The target is a DUF985 domain-containing protein from Parvularculaceae: MRQLTAEDVIAEFRLLPHPFDGWYARIETSVAHPVRYHYLIRSGEYAAWHRTGGRLVVTHIDGAPLTLTLSDGGRATRSHILHESREHSCMVEDTEWRTWESLGHWSLMIVSAERKSHFLRWSLAPDDWHPEPG

The starting nanobody, numbered sequentially along its chain: QVQLVESGGGLVQPRGSLRLSCAASGFTSSILAMSWYRQAPGKEREMVSTIYIRTGVTNYSDSVKGRFTISRDNAKNTVYLHMNSLKPEDTAVYYCNAAGASSPPWGQGTQVTVSS

In silico complex, binder last:
Amino acid sequence: MRQLTAEDVIAEFRLLPHPFDGWYARIETSVAHPVRYHYLIRSGEYAAWHRTGGRLVVTHIDGAPLTLTLSDGGRATRSHILHESREHSCMVEDTEWRTWESLGHWSLMIVSAERKSHFLRWSLAPDDWHPEPG
Amino acid sequence: QVQLVESGGGLVQPRGSLRLSCAASGFTSSILAMSWYRQAPGKEREMVSTIYIRTGVTNYSDSVKGRFTISRDNAKNTVYLHMNSLKPEDTAVYYCNAAGASSPPWGQGTQVTVSS
């Protein structure tokens, strides 16, 4: 029995490298609101602390569970484990700093946004920045 | 290797309903998503609906949103397209497809004809 690799999923959905880790592509067949993207992150990759241009909904689709860590305004963090059999999705506001990583070989998500800029415009936190301890 | 068989097409009057079936066999455990596409004469094949098998998340093209529903029966390895409020522009050959380790070739499809 052959298991899917991250490279299989990247090829199947024609994902492109994201500027600060991960792989993404717009789901072209979703032409109305919300705009949706496939997003894949592999073992050893992570989304550096960042914010985006608007509200997102991140939904786990397949692969290993995803740890999504949020900080409102840089204050103490809270974490979600997105998994096919438990919490499937999490809403992320534009005021929340976030980072995420896979708990296994890879995780595949759909990122939904009202507008393209809500996902495609982003700001990285400074190099040494991290949320304040809780 | 995954094999897909479409069925359920037919002739229907406007505002009528049909249910299409796509039965999968073979290495179905590697399927990420199953989709319906359609192709009308003289047009390119277009996506209609997708369901992600593990989570049940669905996606629809704008032209069918609110009228069509994709669903799955994992015990039978079958995906359905419930088509309601059918219009003449829904006339097409409907094909199912599976995304995963390798995509199967397009089958013969199933013809849906909505009388004008």

Every structure and binding effect described here is computed, not measured.

## Mutant 1: S30T and T55S

Binder S30, in CDR1, grazes target R2 and L4, while T55, in CDR2, rests against target I61 and E84. Engineered into the starting design, S30T and T55S together tighten predicted binding. T30 skims target Q3 and L4, and S55 keeps I61 but releases E84. These contacts don't explain the gain, and neither substitution can be credited alone. The double mutant becomes the incumbent.

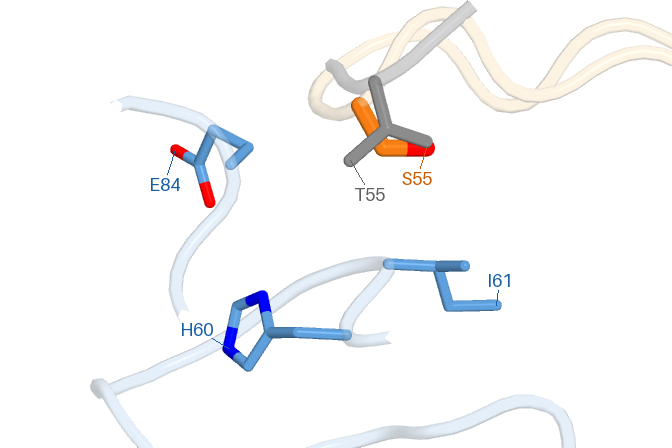
T55S near target H60, I61 and E84, with the old side chain gray, the new one orange and target residues blue. Only one of the repeated predictions is pictured each time, with dashes for its possible hydrogen bonds; the discussion ignores those that don't recur across predictions.

## Mutant 2: L32F

Binder L32, in CDR1, sits against a largely hydrophobic patch formed by target L4, V9, F13 and D62. If we introduce L32F, what we see is much looser predicted binding. The complex cannot be modelled reliably, perhaps because the rigid ring needs more room than the patch offers.

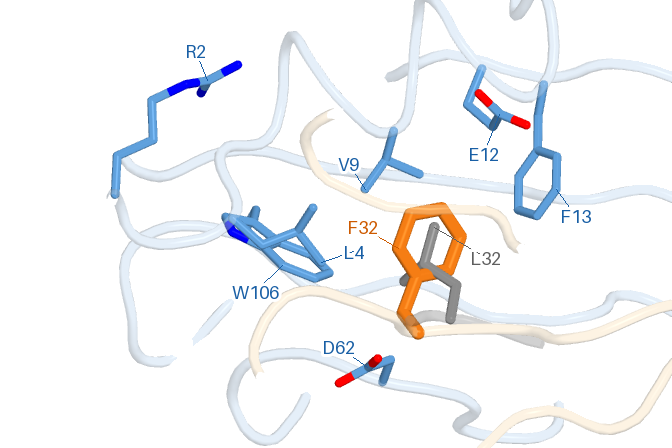
L32F among target L4, V9, F13 and D62.

## Mutant 3: L32F and S103F

Here L32F, at that same patch, comes with S103F in CDR3, where the serine hydrogen-bonds to target E12. Basically, the pair pushes predicted binding sharply downward. No dependable binding mode emerges. Phenylalanine lacks serine's hydroxyl, but L32F is already damaging alone, so the effect of S103F remains unknown.

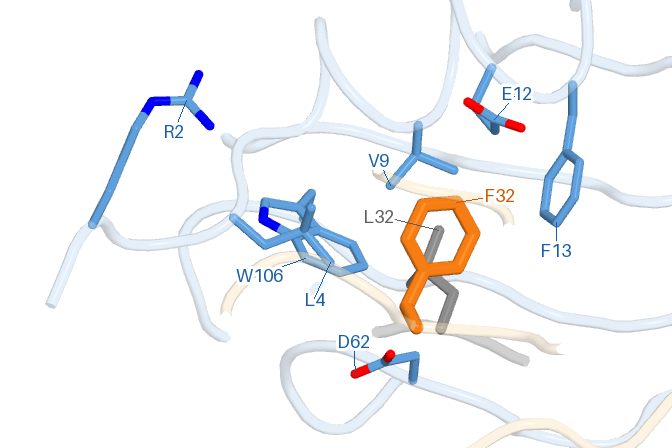
L32F in the double mutant, with target L4, V9, E12 and F13.

## Mutant 4: S55Y

The incumbent's S55 lies against target I61. Should the binder carry S55Y, its affinity is expected to fall steeply. The tyrosine reaches target H60, I61 and E84. Binder R54 trades its proximity to target R2 for a salt bridge with target D62, while binder S29 loses a backbone hydrogen bond to R2. Much of this looks attractive, but the bulky ring may shift the binder's loops at a net cost.

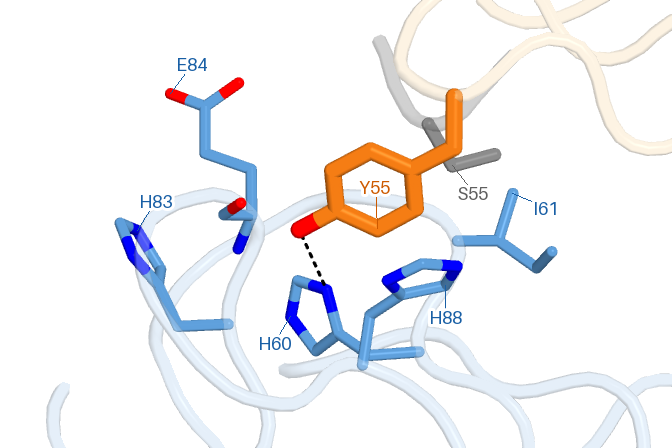
S55Y beside target H60, I61 and E84.

## Mutant 5: A101F

Binder A101, in CDR3, only brushes target L4 and D8. Built into the incumbent, A101F loosens modelled binding. The ring meets target R2 and D8, and binder R54 and S29 change contacts as they do with S55Y. A large hydrophobic group is probably a poor match for these charged neighbours.

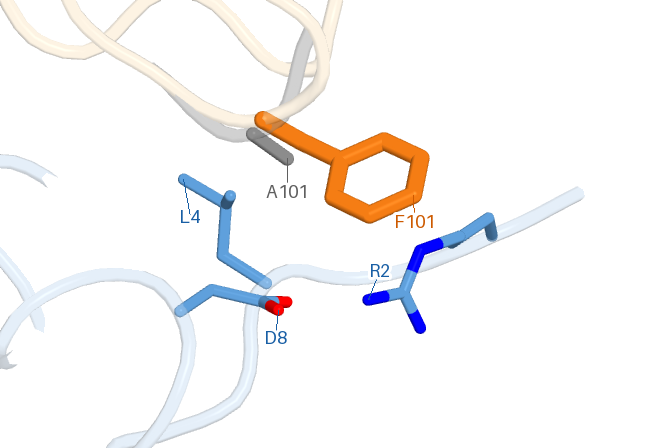
A101F with target R2, L4 and D8.

## Mutant 6: N59Q

Binder N59, in CDR2, makes marginal contact with target R36. If we introduce N59Q, the prediction is tighter binding. Glutamine keeps the amide and adds a methylene, and it now leans on target I27, in a strand. Extra reach with little extra bulk plausibly accounts for the gain. Q59 is carried forward.

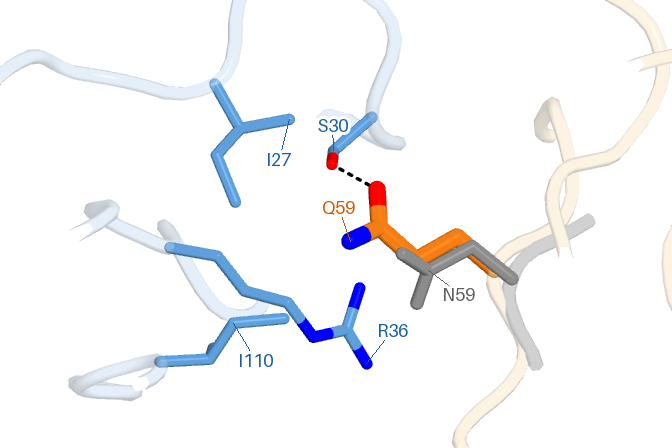
N59Q near target I27, R36 and I110.

## Mutant 7: L32I

Binder L32 still contacts target L4, V9, F13 and D62. Basically, L32I leaves predicted binding about where it is. Isoleucine meets the same residues, although binder Q59 slips off target I27. The patch seems to accept either branching pattern in an aliphatic side chain of this size. With no clear gain, the incumbent keeps leucine.

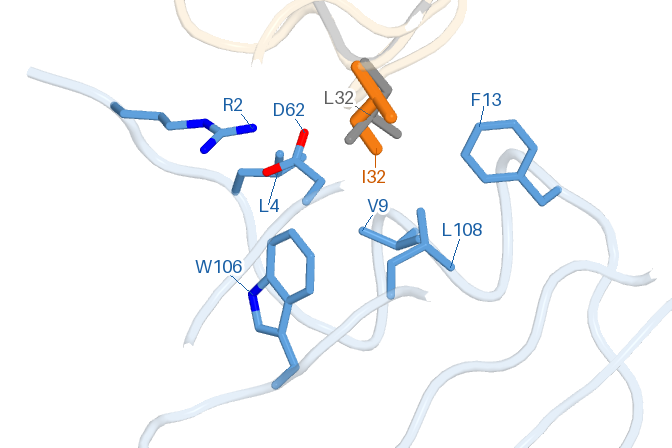
L32I among target L4, V9, F13 and D62.

## Mutant 8: L32R and Q59W

Binder L32 occupies the hydrophobic patch, and Q59 touches target I27. Should the binder carry L32R and Q59W, its computed affinity will drop heavily. There is no trustworthy structure to read contacts from. Burying a charge among target L4, V9 and F13 is likely costly, but this mutant cannot separate the two substitutions.

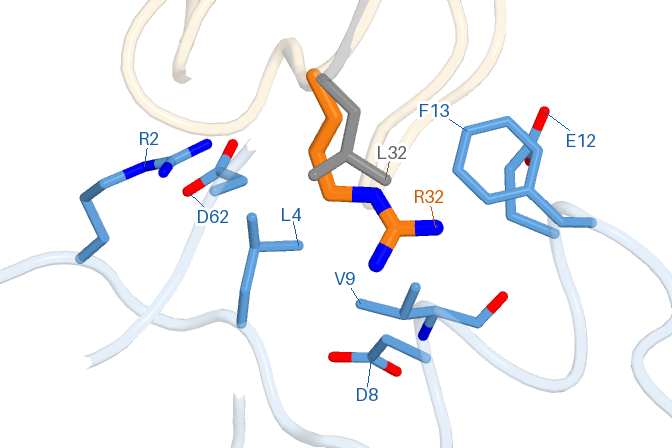
L32R laid onto the earlier design's pose, near target L4, V9 and F13.

## Mutant 9: A101P

Binder A101 still has only glancing contact with target L4 and D8. Engineered into the incumbent, A101P tightens predicted binding. Proline sits more fully against both residues. Target E12 now hydrogen-bonds to the backbone of binder G100 instead of to S103, and binder L32 exchanges contact with target D62 for E12. The compact ring may fill a small gap while holding CDR3 in a suitable shape. P101 joins the incumbent.

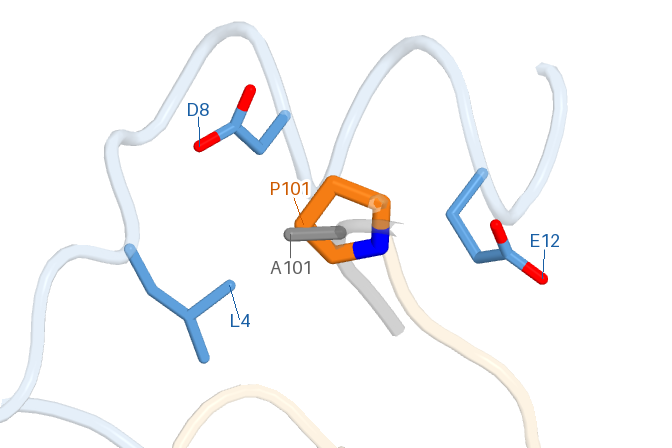
A101P beside target L4, D8 and E12.

## Mutant 10: R54E

Binder R54, in CDR2, lies against target D62. If we introduce R54E, we get far looser modelled binding. The glutamate forms a salt bridge with target R2, which also gains a hydrogen bond to the backbone of binder I31. However, E54 sits close to the target's acidic D62 and E84, and repulsion probably outweighs those gains. In the binder's framework, M47 leaves target T29, and the binder's own D62 loses its hydrogen bond to the backbone of target A32.

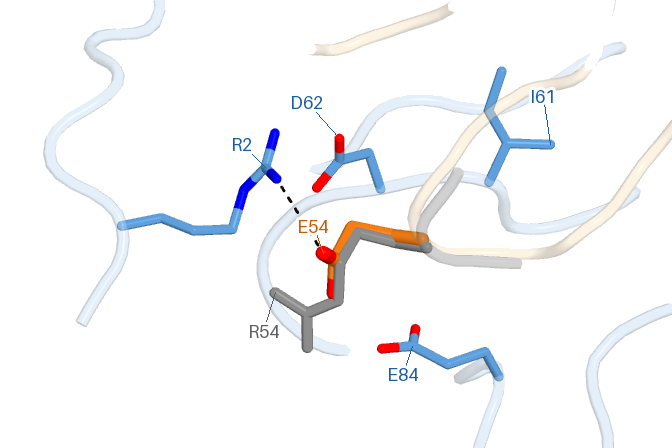
R54E with target R2, D62 and E84.

## Mutant 11: A99V

Binder A99, in CDR3, nestles against E12 and F13 on a target helix. Basically, A99V pushes computed binding downward. Valine keeps both partners, and binder T30, Y52 and P101 gain contact with target L4, F13 and E12, respectively. Yet the framework contacts with target T29 and A32 disappear, suggesting that the added bulk tilts the nanobody.

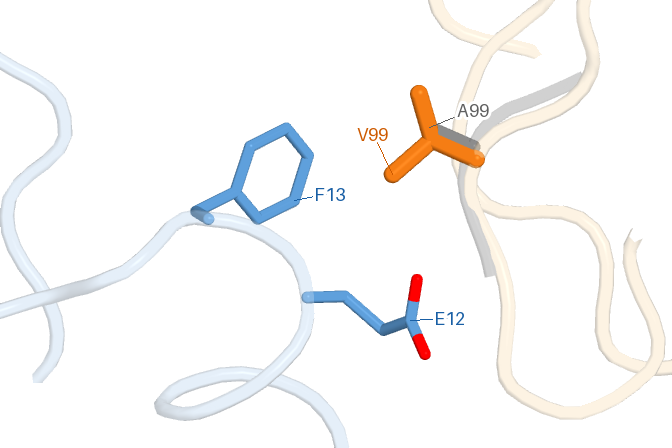
A99V against target E12 and F13.

## Mutant 12: Y52M and A99K

Binder Y52, in CDR2, hydrogen-bonds to target H38 and lies across the strand residues H38, I61 and I110, while A99 touches target E12 and F13. Should the binder carry Y52M and A99K, its affinity is predicted to plunge. The binder's placement becomes uncertain. Losing tyrosine's ring and hydroxyl could be responsible, as could forcing a long lysine into alanine's space.

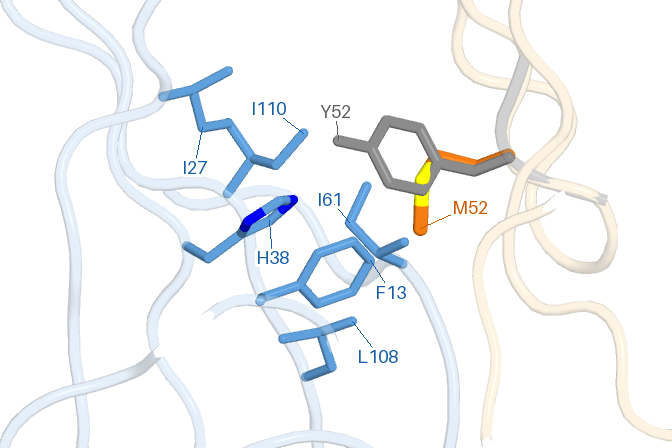
Y52M laid onto the earlier design's pose, near target H38, I61 and I110.

## Mutant 13: Q59W

In the current incumbent, Q59 only skims target I27, R36 and I110. Engineered in alone, Q59W greatly loosens predicted binding. Tryptophan presses against target T29 and R36, but binder M47 loses T29, binder D62 loses its bond to target A32, and binder A99 leaves target F13. The indole appears to make room for itself at the expense of existing contacts.

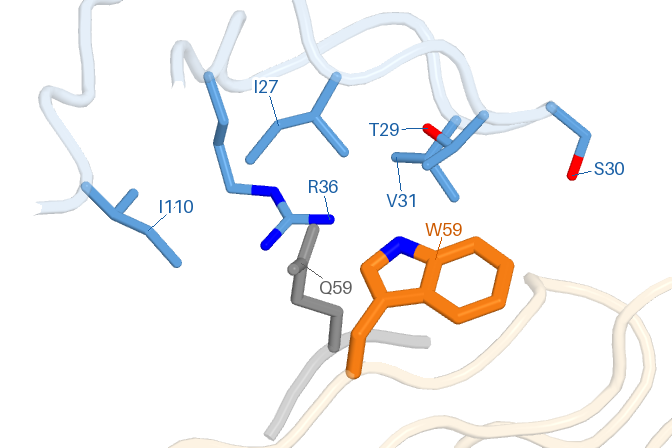
Q59W near target I27, T29 and R36.

## Mutant 14: Y52N

Binder Y52 offers its hydroxyl to target H38 and also covers I61 and I110. If we introduce Y52N, the prediction is much weaker binding, and no convincing complex results. Asparagine can form hydrogen bonds, but it is probably too short and polar to replace the ring on this surface.

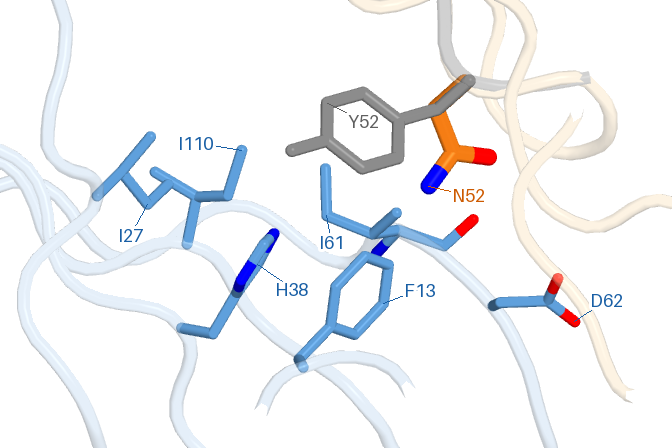
Y52N laid onto the earlier design's pose, with target H38, I61 and I110.

## Mutant 15: L32Y

Binder L32 now sits among target L4, V9, E12 and F13. Basically, L32Y drives predicted binding far downward. As with phenylalanine, the binder cannot be placed with confidence, which supports the idea that an aromatic ring is too large here.

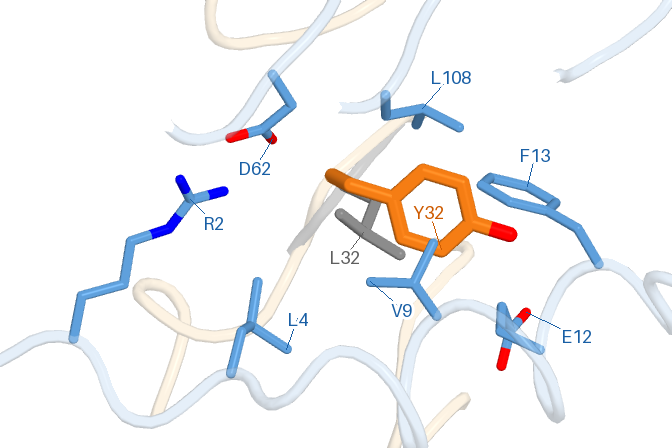
L32Y laid onto the earlier design's pose, among target L4, V9, E12 and F13.

## Mutant 16: P101H

Binder P101 rests on target L4 and D8. Should the binder carry P101H, its modelled affinity will fall sharply. Histidine touches and hydrogen-bonds to D8 but gives up L4. Binder L32 returns from target E12 to D62, and E12 bonds to binder S103 again instead of G100. This reversal suggests that proline supports a loop arrangement worth more than the new hydrogen bond.

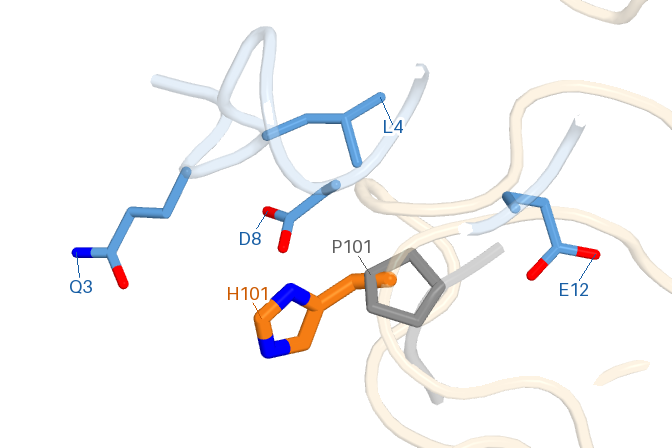
P101H beside target L4, D8 and E12.

## The final design

The best design carries S30T, T55S, N59Q and A101P. It is predicted to bind far better than the starting nanobody, and its interface is modelled with confidence.

Its sequence: QVQLVESGGGLVQPRGSLRLSCAASGFTSTILAMSWYRQAPGKEREMVSTIYIRSGVTQYSDSVKGRFTISRDNAKNTVYLHMNSLKPEDTAVYYCNAAGPSSPPWGQGTQVTVSS

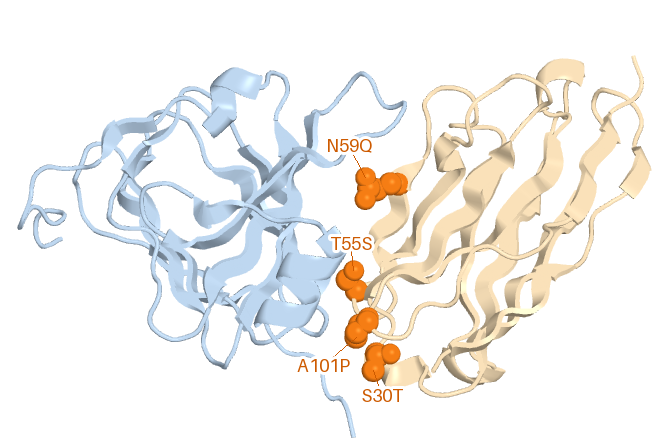
The whole final complex, with the target pale blue, the binder pale orange and side chains that differ from the start as orange spheres.

## What the target wants

The predictions favor a medium aliphatic side chain, leucine or isoleucine, at binder position 32, facing target L4, V9 and F13. They also favor keeping tyrosine at 52, over target H38, I61 and I110. In CDR3, a small A99 and a compact P101 suit the target's helix, with the backbone of G100 bonding to target E12.

Elsewhere in CDR2, they favor arginine over glutamate at 54, near the target's acidic D62 and E84, a small residue at 55, and glutamine at 59. Binder V57 adds contact with target I61. The framework's M47 and D62 meet the target loop from T29 to A32, and these contacts look worth preserving, since several mutants with weaker predicted binding lose some of them.

The predictions argue against aromatic rings at binder positions 32, 55, 59 and 101, a short polar residue at 52, negative charge at 54 and extra bulk at 99, even where such changes create new contacts.